Recognition of a helical surface on FliS by a nanobody

The site on flagellar protein FliS, from a Planctomycetales bacterium, poses a problem of mixed chemistry. Its helices present hydrocarbon side chains, which favor burial, beside charged groups, which are costly to take out of water unless they find polar partners. A binder must accommodate both.

Target sequence: MVEAYSTQEANSWTRIEMLIELYDATIAALEDARDAQRENRESDLYSHLLRGNRLMFGIIAGINRDVSEIGGDIERLCLFVVSCIRERNLDPAIKVLQTLRDGFEGIREQAIELERQGEVPDLSTDTSLISVA

Starting nanobody: EVQLVESGGGLVQPGGSLRLSCTASGMTNDFYAMGWYRQAPGNQRELAATILGDILTKYADSVKGRFTISRDKNTVYLQMNSLKPEDTAVYYCHLSQLISIGSSVDYWGQGTQVTVSS

All structures and effects described here are predictions from a structural model, plausible but not verified by experiment. Numbering runs sequentially along each chain and follows no antibody convention. Each mutant is made from, and compared with, the best design so far, called the template. Mutations are always in the nanobody.

1. S to K at position 100 together with G to T at position 102 is predicted to impair binding severely. In the template's CDR3, S100 rests against target A111, and G102 grazes target N64 and V67. The mutant has no reliable docked structure. Both replacements add bulk, and losing glycine restricts the backbone, but their effects cannot be separated.

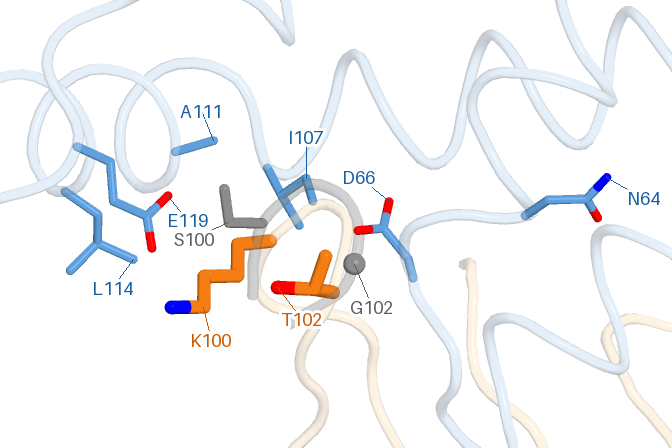
Mutations at positions 100 and 102 near target N64, D66 and A111, with old side chains gray, new ones orange and target residues blue. Dashes in these pictures mark polar contacts in a single prediction; the description keeps to bonds found in a majority of the models.

2. L to P at position 98 ranks far lower. The CDR3 leucine lies on a nonpolar patch formed by target I70, F104 and I107, whereas the mutant cannot be placed with confidence. Proline probably lacks the reach to cover this patch and may also distort the loop.

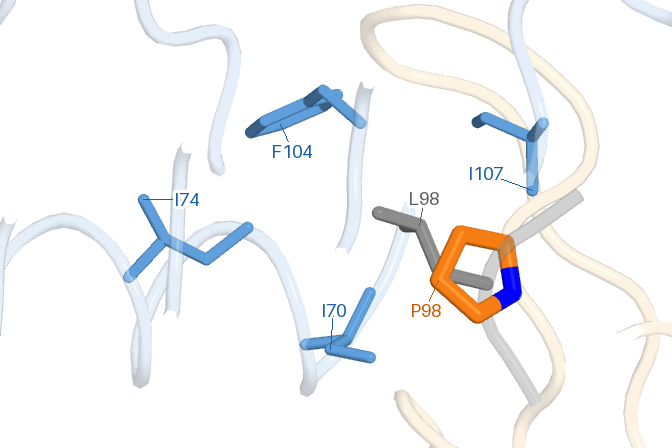
L to P at position 98, with target I70, F104 and I107.

3. For L to Q at position 98 with S to Y at position 104, the predicted effect is strongly negative. No dependable complex emerges. Glutamine brings a polar amide to the hydrocarbon patch, while tyrosine replaces a small CDR3 serine that hydrogen-bonds to target S68. Either could be responsible.

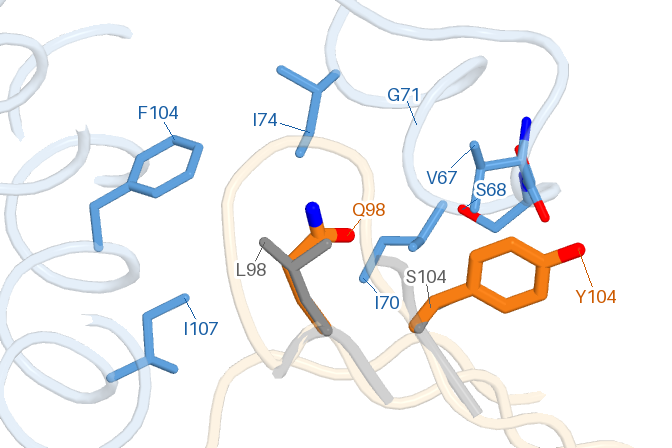
Mutations at positions 98 and 104, overlaid on the template's pose beside target S68, I70 and F104.

4. S to R at position 96 plus I to L at position 99 is much inferior by the score. In the template's CDR3, S96 just brushes target S68 and I70, and I99 lies against target Q110 and L114. The mutant's placement is uncertain. Arginine is the more drastic chemical change, but this pair alone cannot establish the cause.

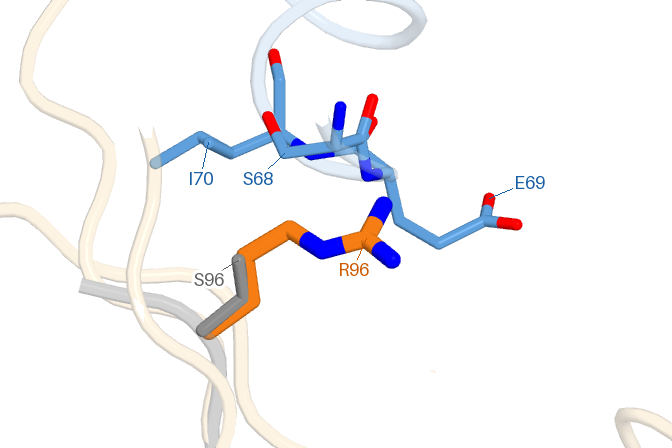
S to R at position 96, overlaid on the template's pose near target S68, E69 and I70.

5. T to Y at position 28 is computed to be unfavorable. This CDR1 threonine makes only marginal contact with target Q110, yet tyrosine leaves the docking unresolved. So faint a contact does not explain the result.

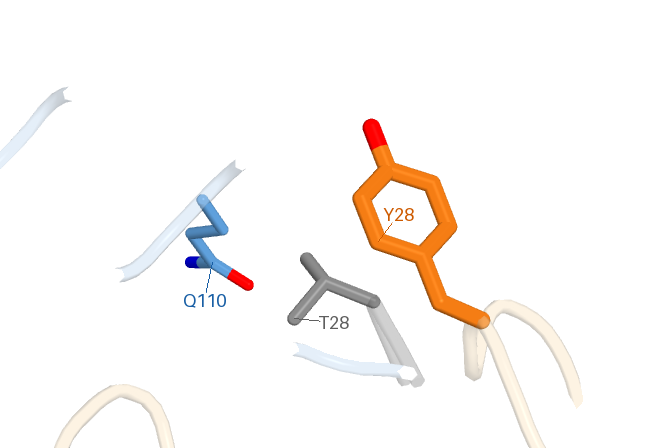
T to Y at position 28, beside target Q110.

6. F to Y at position 31 combined with L to S at position 52 ranks far below the template. F31 in CDR1 nestles among target I70, I74, L100, G103, F104 and I107, while L52 in CDR2 meets target I70. The mutant yields no trustworthy arrangement. Both mutations bring a hydroxyl into nonpolar surroundings, where it may shed water without gaining a partner.

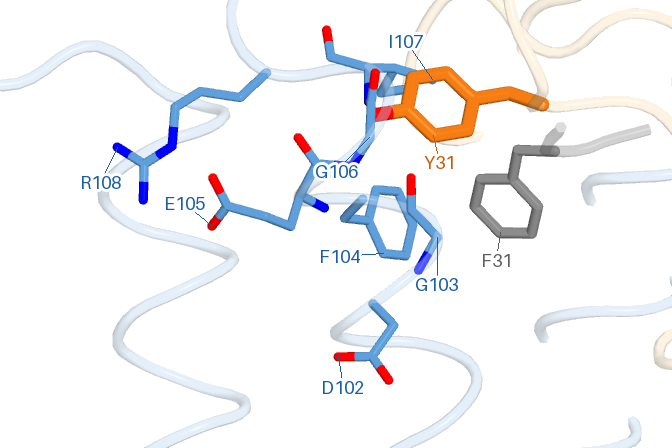
F to Y at position 31, overlaid on the template's pose near target G103, F104 and I107.

7. L to F at position 98 is predicted to impair binding. The ring reaches target I74 but gives up leucine's contacts with target I70, F104 and I107. Nanobody F31 loses target I70 and I74, and nanobody L52 loses target I70. A new salt bridge from nanobody D54 to target K95 does not compensate. The rigid ring apparently disturbs its neighbors, suggesting that shape matters here as well as hydrophobicity.

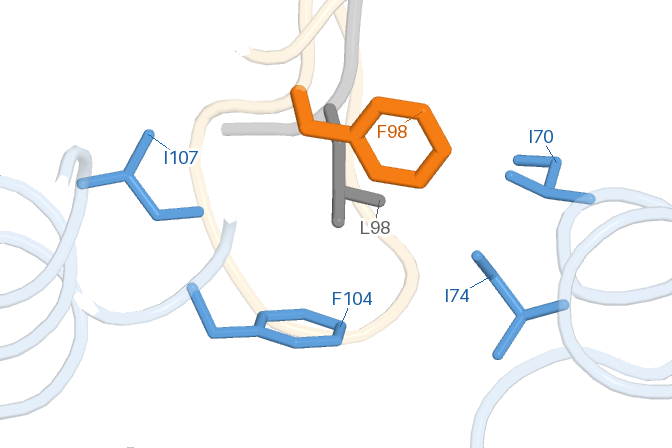
L to F at position 98, with target I70, I74, F104 and I107.

8. S to R at position 96, now alone, is computed to be highly unfavorable. Serine's light touch on target S68 and I70 gives way to an undefined binding mode, so arginine is enough to account for the loss in mutant 4. Although acidic target E69 is nearby, there is probably too little room for a long, charged side chain.

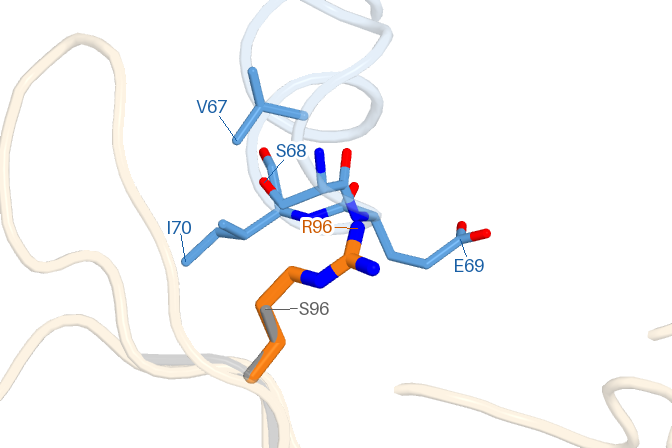
S to R at position 96, overlaid on the template's pose with target V67, S68, E69 and I70.

9. L to I at position 52 with I to F at position 101 ranks much lower. In the template, L52 touches target I70, and I101 in CDR3 covers target R15, I16 and L19. The mutant finds no convincing fit. Both mutations preserve nonpolar character, which points to a problem of shape at one or both positions.

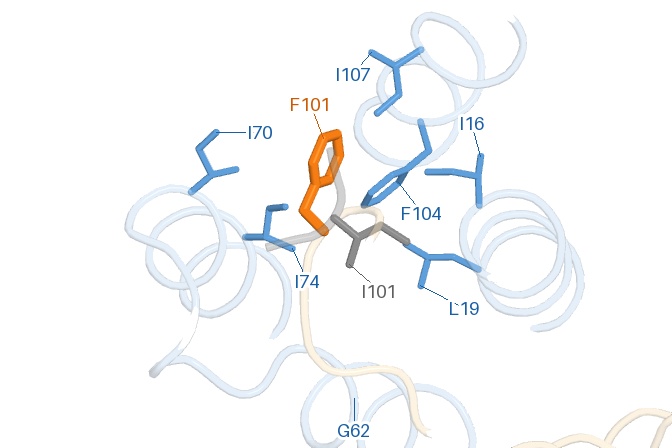
I to F at position 101, with target I16, L19 and I70.

10. The predicted effect of L to R at position 52 and L to V at position 98 is sharply negative. Both leucines contact target I70, and the mutant's orientation cannot be determined. Arginine may bury a charge, while valine may be too short to span the patch out to target F104 and I107.

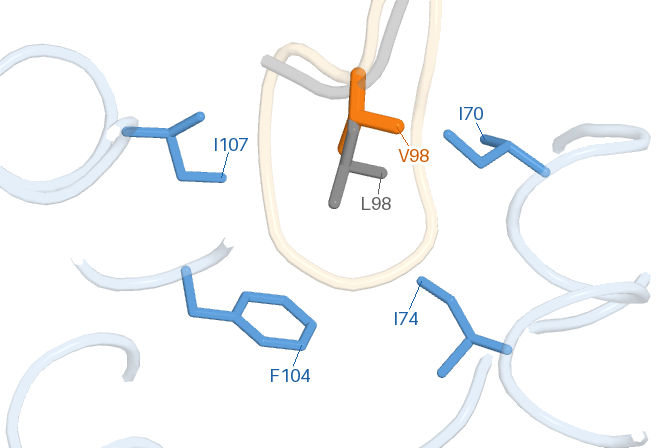
L to V at position 98, overlaid on the template's pose with target I70, F104 and I107.

11. L to Q at position 52 with S to T at position 96 is far inferior by the score. Both original residues border target I70, and the mutant again lacks a credible complex. Added polarity at position 52 or an extra methyl at position 96 could be the cause. Each replacement of L52 has come with a second mutation, so its own contribution remains unknown.

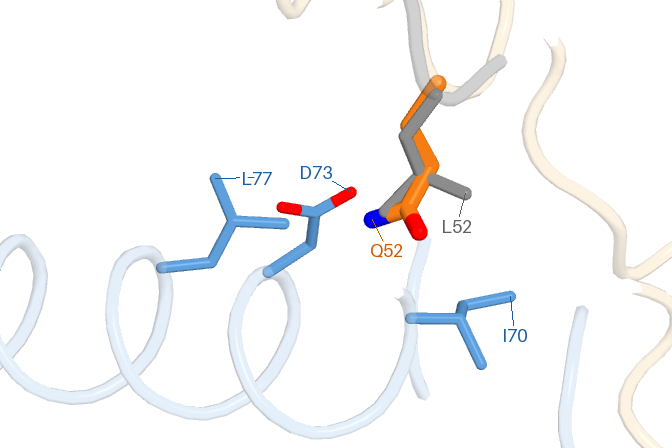
L to Q at position 52, overlaid on the template's pose near target I70, D73 and L77.

12. A to S at position 33 is predicted to improve binding. Like alanine, the CDR1 serine only skims target I70 and D73, though it also approaches target E69. Nanobody T50 now packs against and hydrogen-bonds to target E69, and nanobody D54 pairs with target K95, while nanobody L52 leaves target I70. A small hydroxyl plausibly suits this acidic edge, although the clear new contacts form elsewhere. This mutant becomes the template.

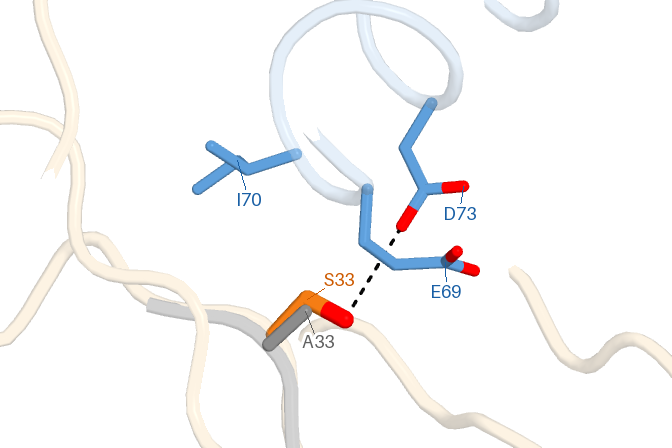
A to S at position 33, with target E69, I70 and D73.

13. T to P at position 57 together with I to L at position 99 ranks higher. The CDR2 threonine has no persistent target contact, whereas proline grazes target R76. Leucine exchanges isoleucine's packing on target Q110 and L114 for lighter contact with these and target I107 and A111. Nanobody T50 switches its hydrogen bond from target E69 to D73, nanobody L52 gains target I70 and L77, and nanobody F31 loses target I70 and L100. Proline may steady CDR2, but neither mutation is isolated. Both are carried forward.

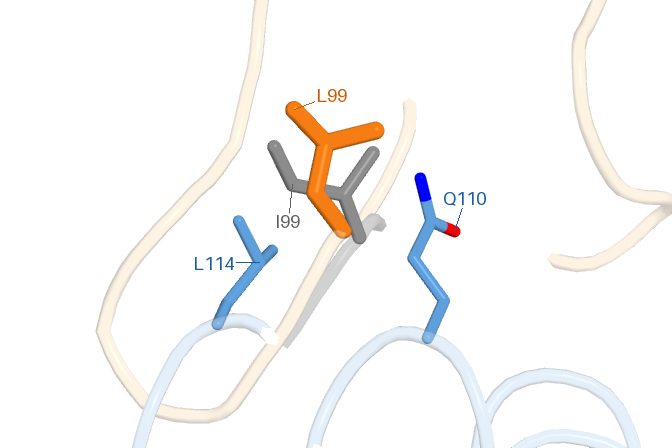
I to L at position 99, beside target Q110 and L114.

14. I to L at position 55 with L to M at position 98 is superior by the score. In CDR2, L55 keeps isoleucine's contacts with target L77, V96 and T99 and adds target K95. M98 retains target I70 and I107 but not F104. The salt bridge from nanobody D54 to target K95 is regained, while nanobody L56 leaves target L77. Flexible methionine may fit where a rigid ring did not, although the gain belongs to the pair. Both mutations enter the template.

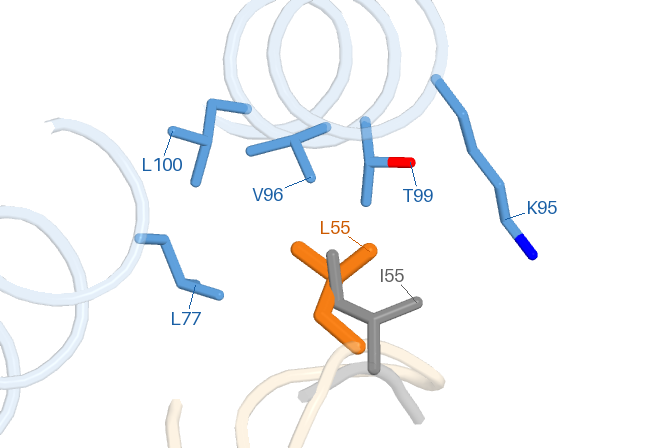
I to L at position 55, with target L77, K95, V96 and T99.

15. L to Y at position 55 has a negative predicted effect. Tyrosine keeps target K95 and V96 but loses target L77 and T99. Nanobody L56 returns to target L77, and the salt bridge from nanobody D54 disappears. The flat, bulky ring seems to fit between these helices less well than a branched aliphatic chain.

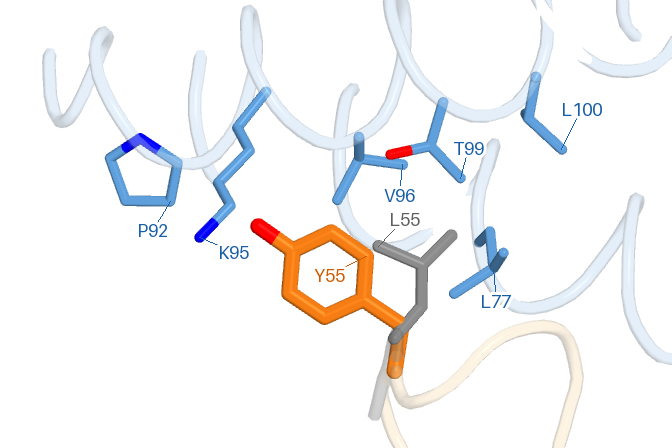
L to Y at position 55, with target L77, K95, V96 and T99.

16. F to I at position 31 plus L to F at position 56 is predicted to impair binding greatly. In the template, F31 contacts target I70, I74, G103, F104 and I107. L56 in CDR2 lies against target F80 and makes a backbone hydrogen bond to target R76. The mutant has no well-defined position on the target. Isoleucine may underfill the pocket, or the new ring may crowd target F80.

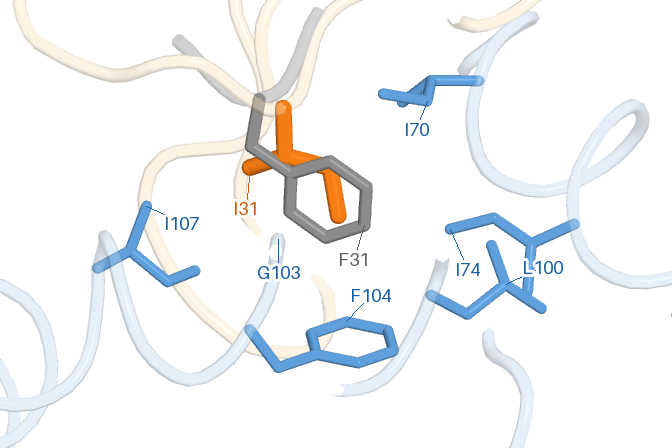
F to I at position 31, with target I70, I74, F104 and I107.

17. P to R at position 57 ranks lower. Proline just reaches target R76, whereas arginine makes no lasting contact. Nanobody S33 and T50 lose their hydrogen bonds to target D73, and nanobody L52 loses target L77. New contacts from nanobody T28 to target Q110 and from nanobody L56 to target D73 and R76 do not make up the difference. A looser loop, or repulsion from target R76, may be responsible.

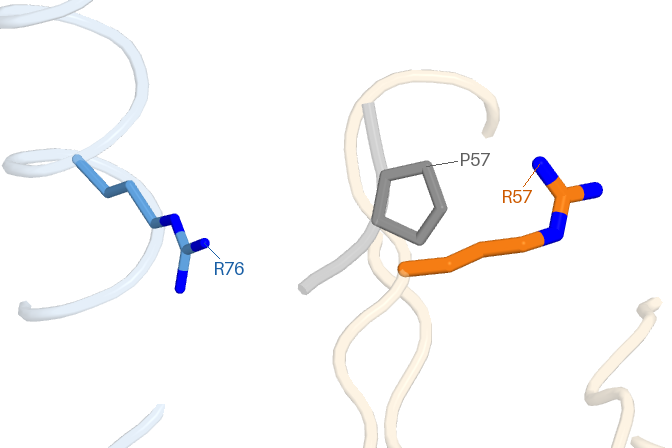
P to R at position 57, beside target R76.

The best design is mutant 14, which ranks far above the start and has a confidently predicted interface. It carries A to S at position 33, I to L at position 55, T to P at position 57, L to M at position 98 and I to L at position 99.

Final nanobody: EVQLVESGGGLVQPGGSLRLSCTASGMTNDFYSMGWYRQAPGNQRELAATILGDLLPKYADSVKGRFTISRDKNTVYLQMNSLKPEDTAVYYCHLSQMLSIGSSVDYWGQGTQVTVSS

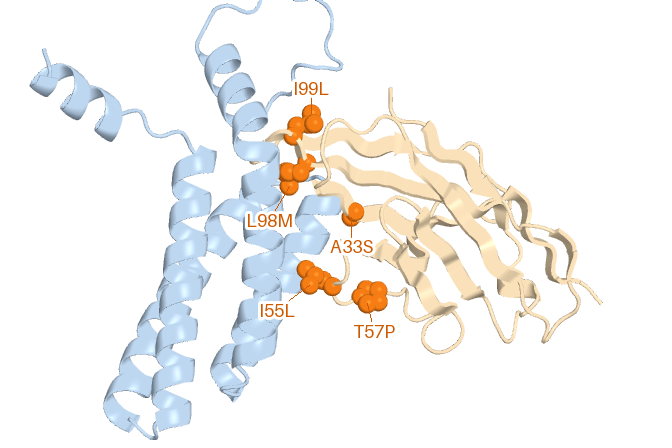
The final complex, with the target pale blue, the nanobody pale orange and side chains that differ from the start as orange spheres.

The predictions favor closely fitted nonpolar side chains bordered by small polar ones. At the center, nanobody F31 and a pliable M or L at position 98 cover the patch around target I70 and I107. Nanobody L52 and L55 cover target L77, L56 meets target F80, and I101 reaches target I16 and L19. Around these, nanobody S33 and T50 offer hydroxyls to target D73, framework Y37 bonds to target E69, S104 bonds to target S68, and D54 pairs with target K95. Position 96 appears to need a small residue, and proline is preferred to arginine at position 57.

The single mutants argue against aromatic rings at nanobody positions 28, 55 and 98, proline at 98, and arginine at 57 and 96. Paired mutants suggest, less firmly, leaving F31 and L52 unchanged and keeping polar groups off the central patch.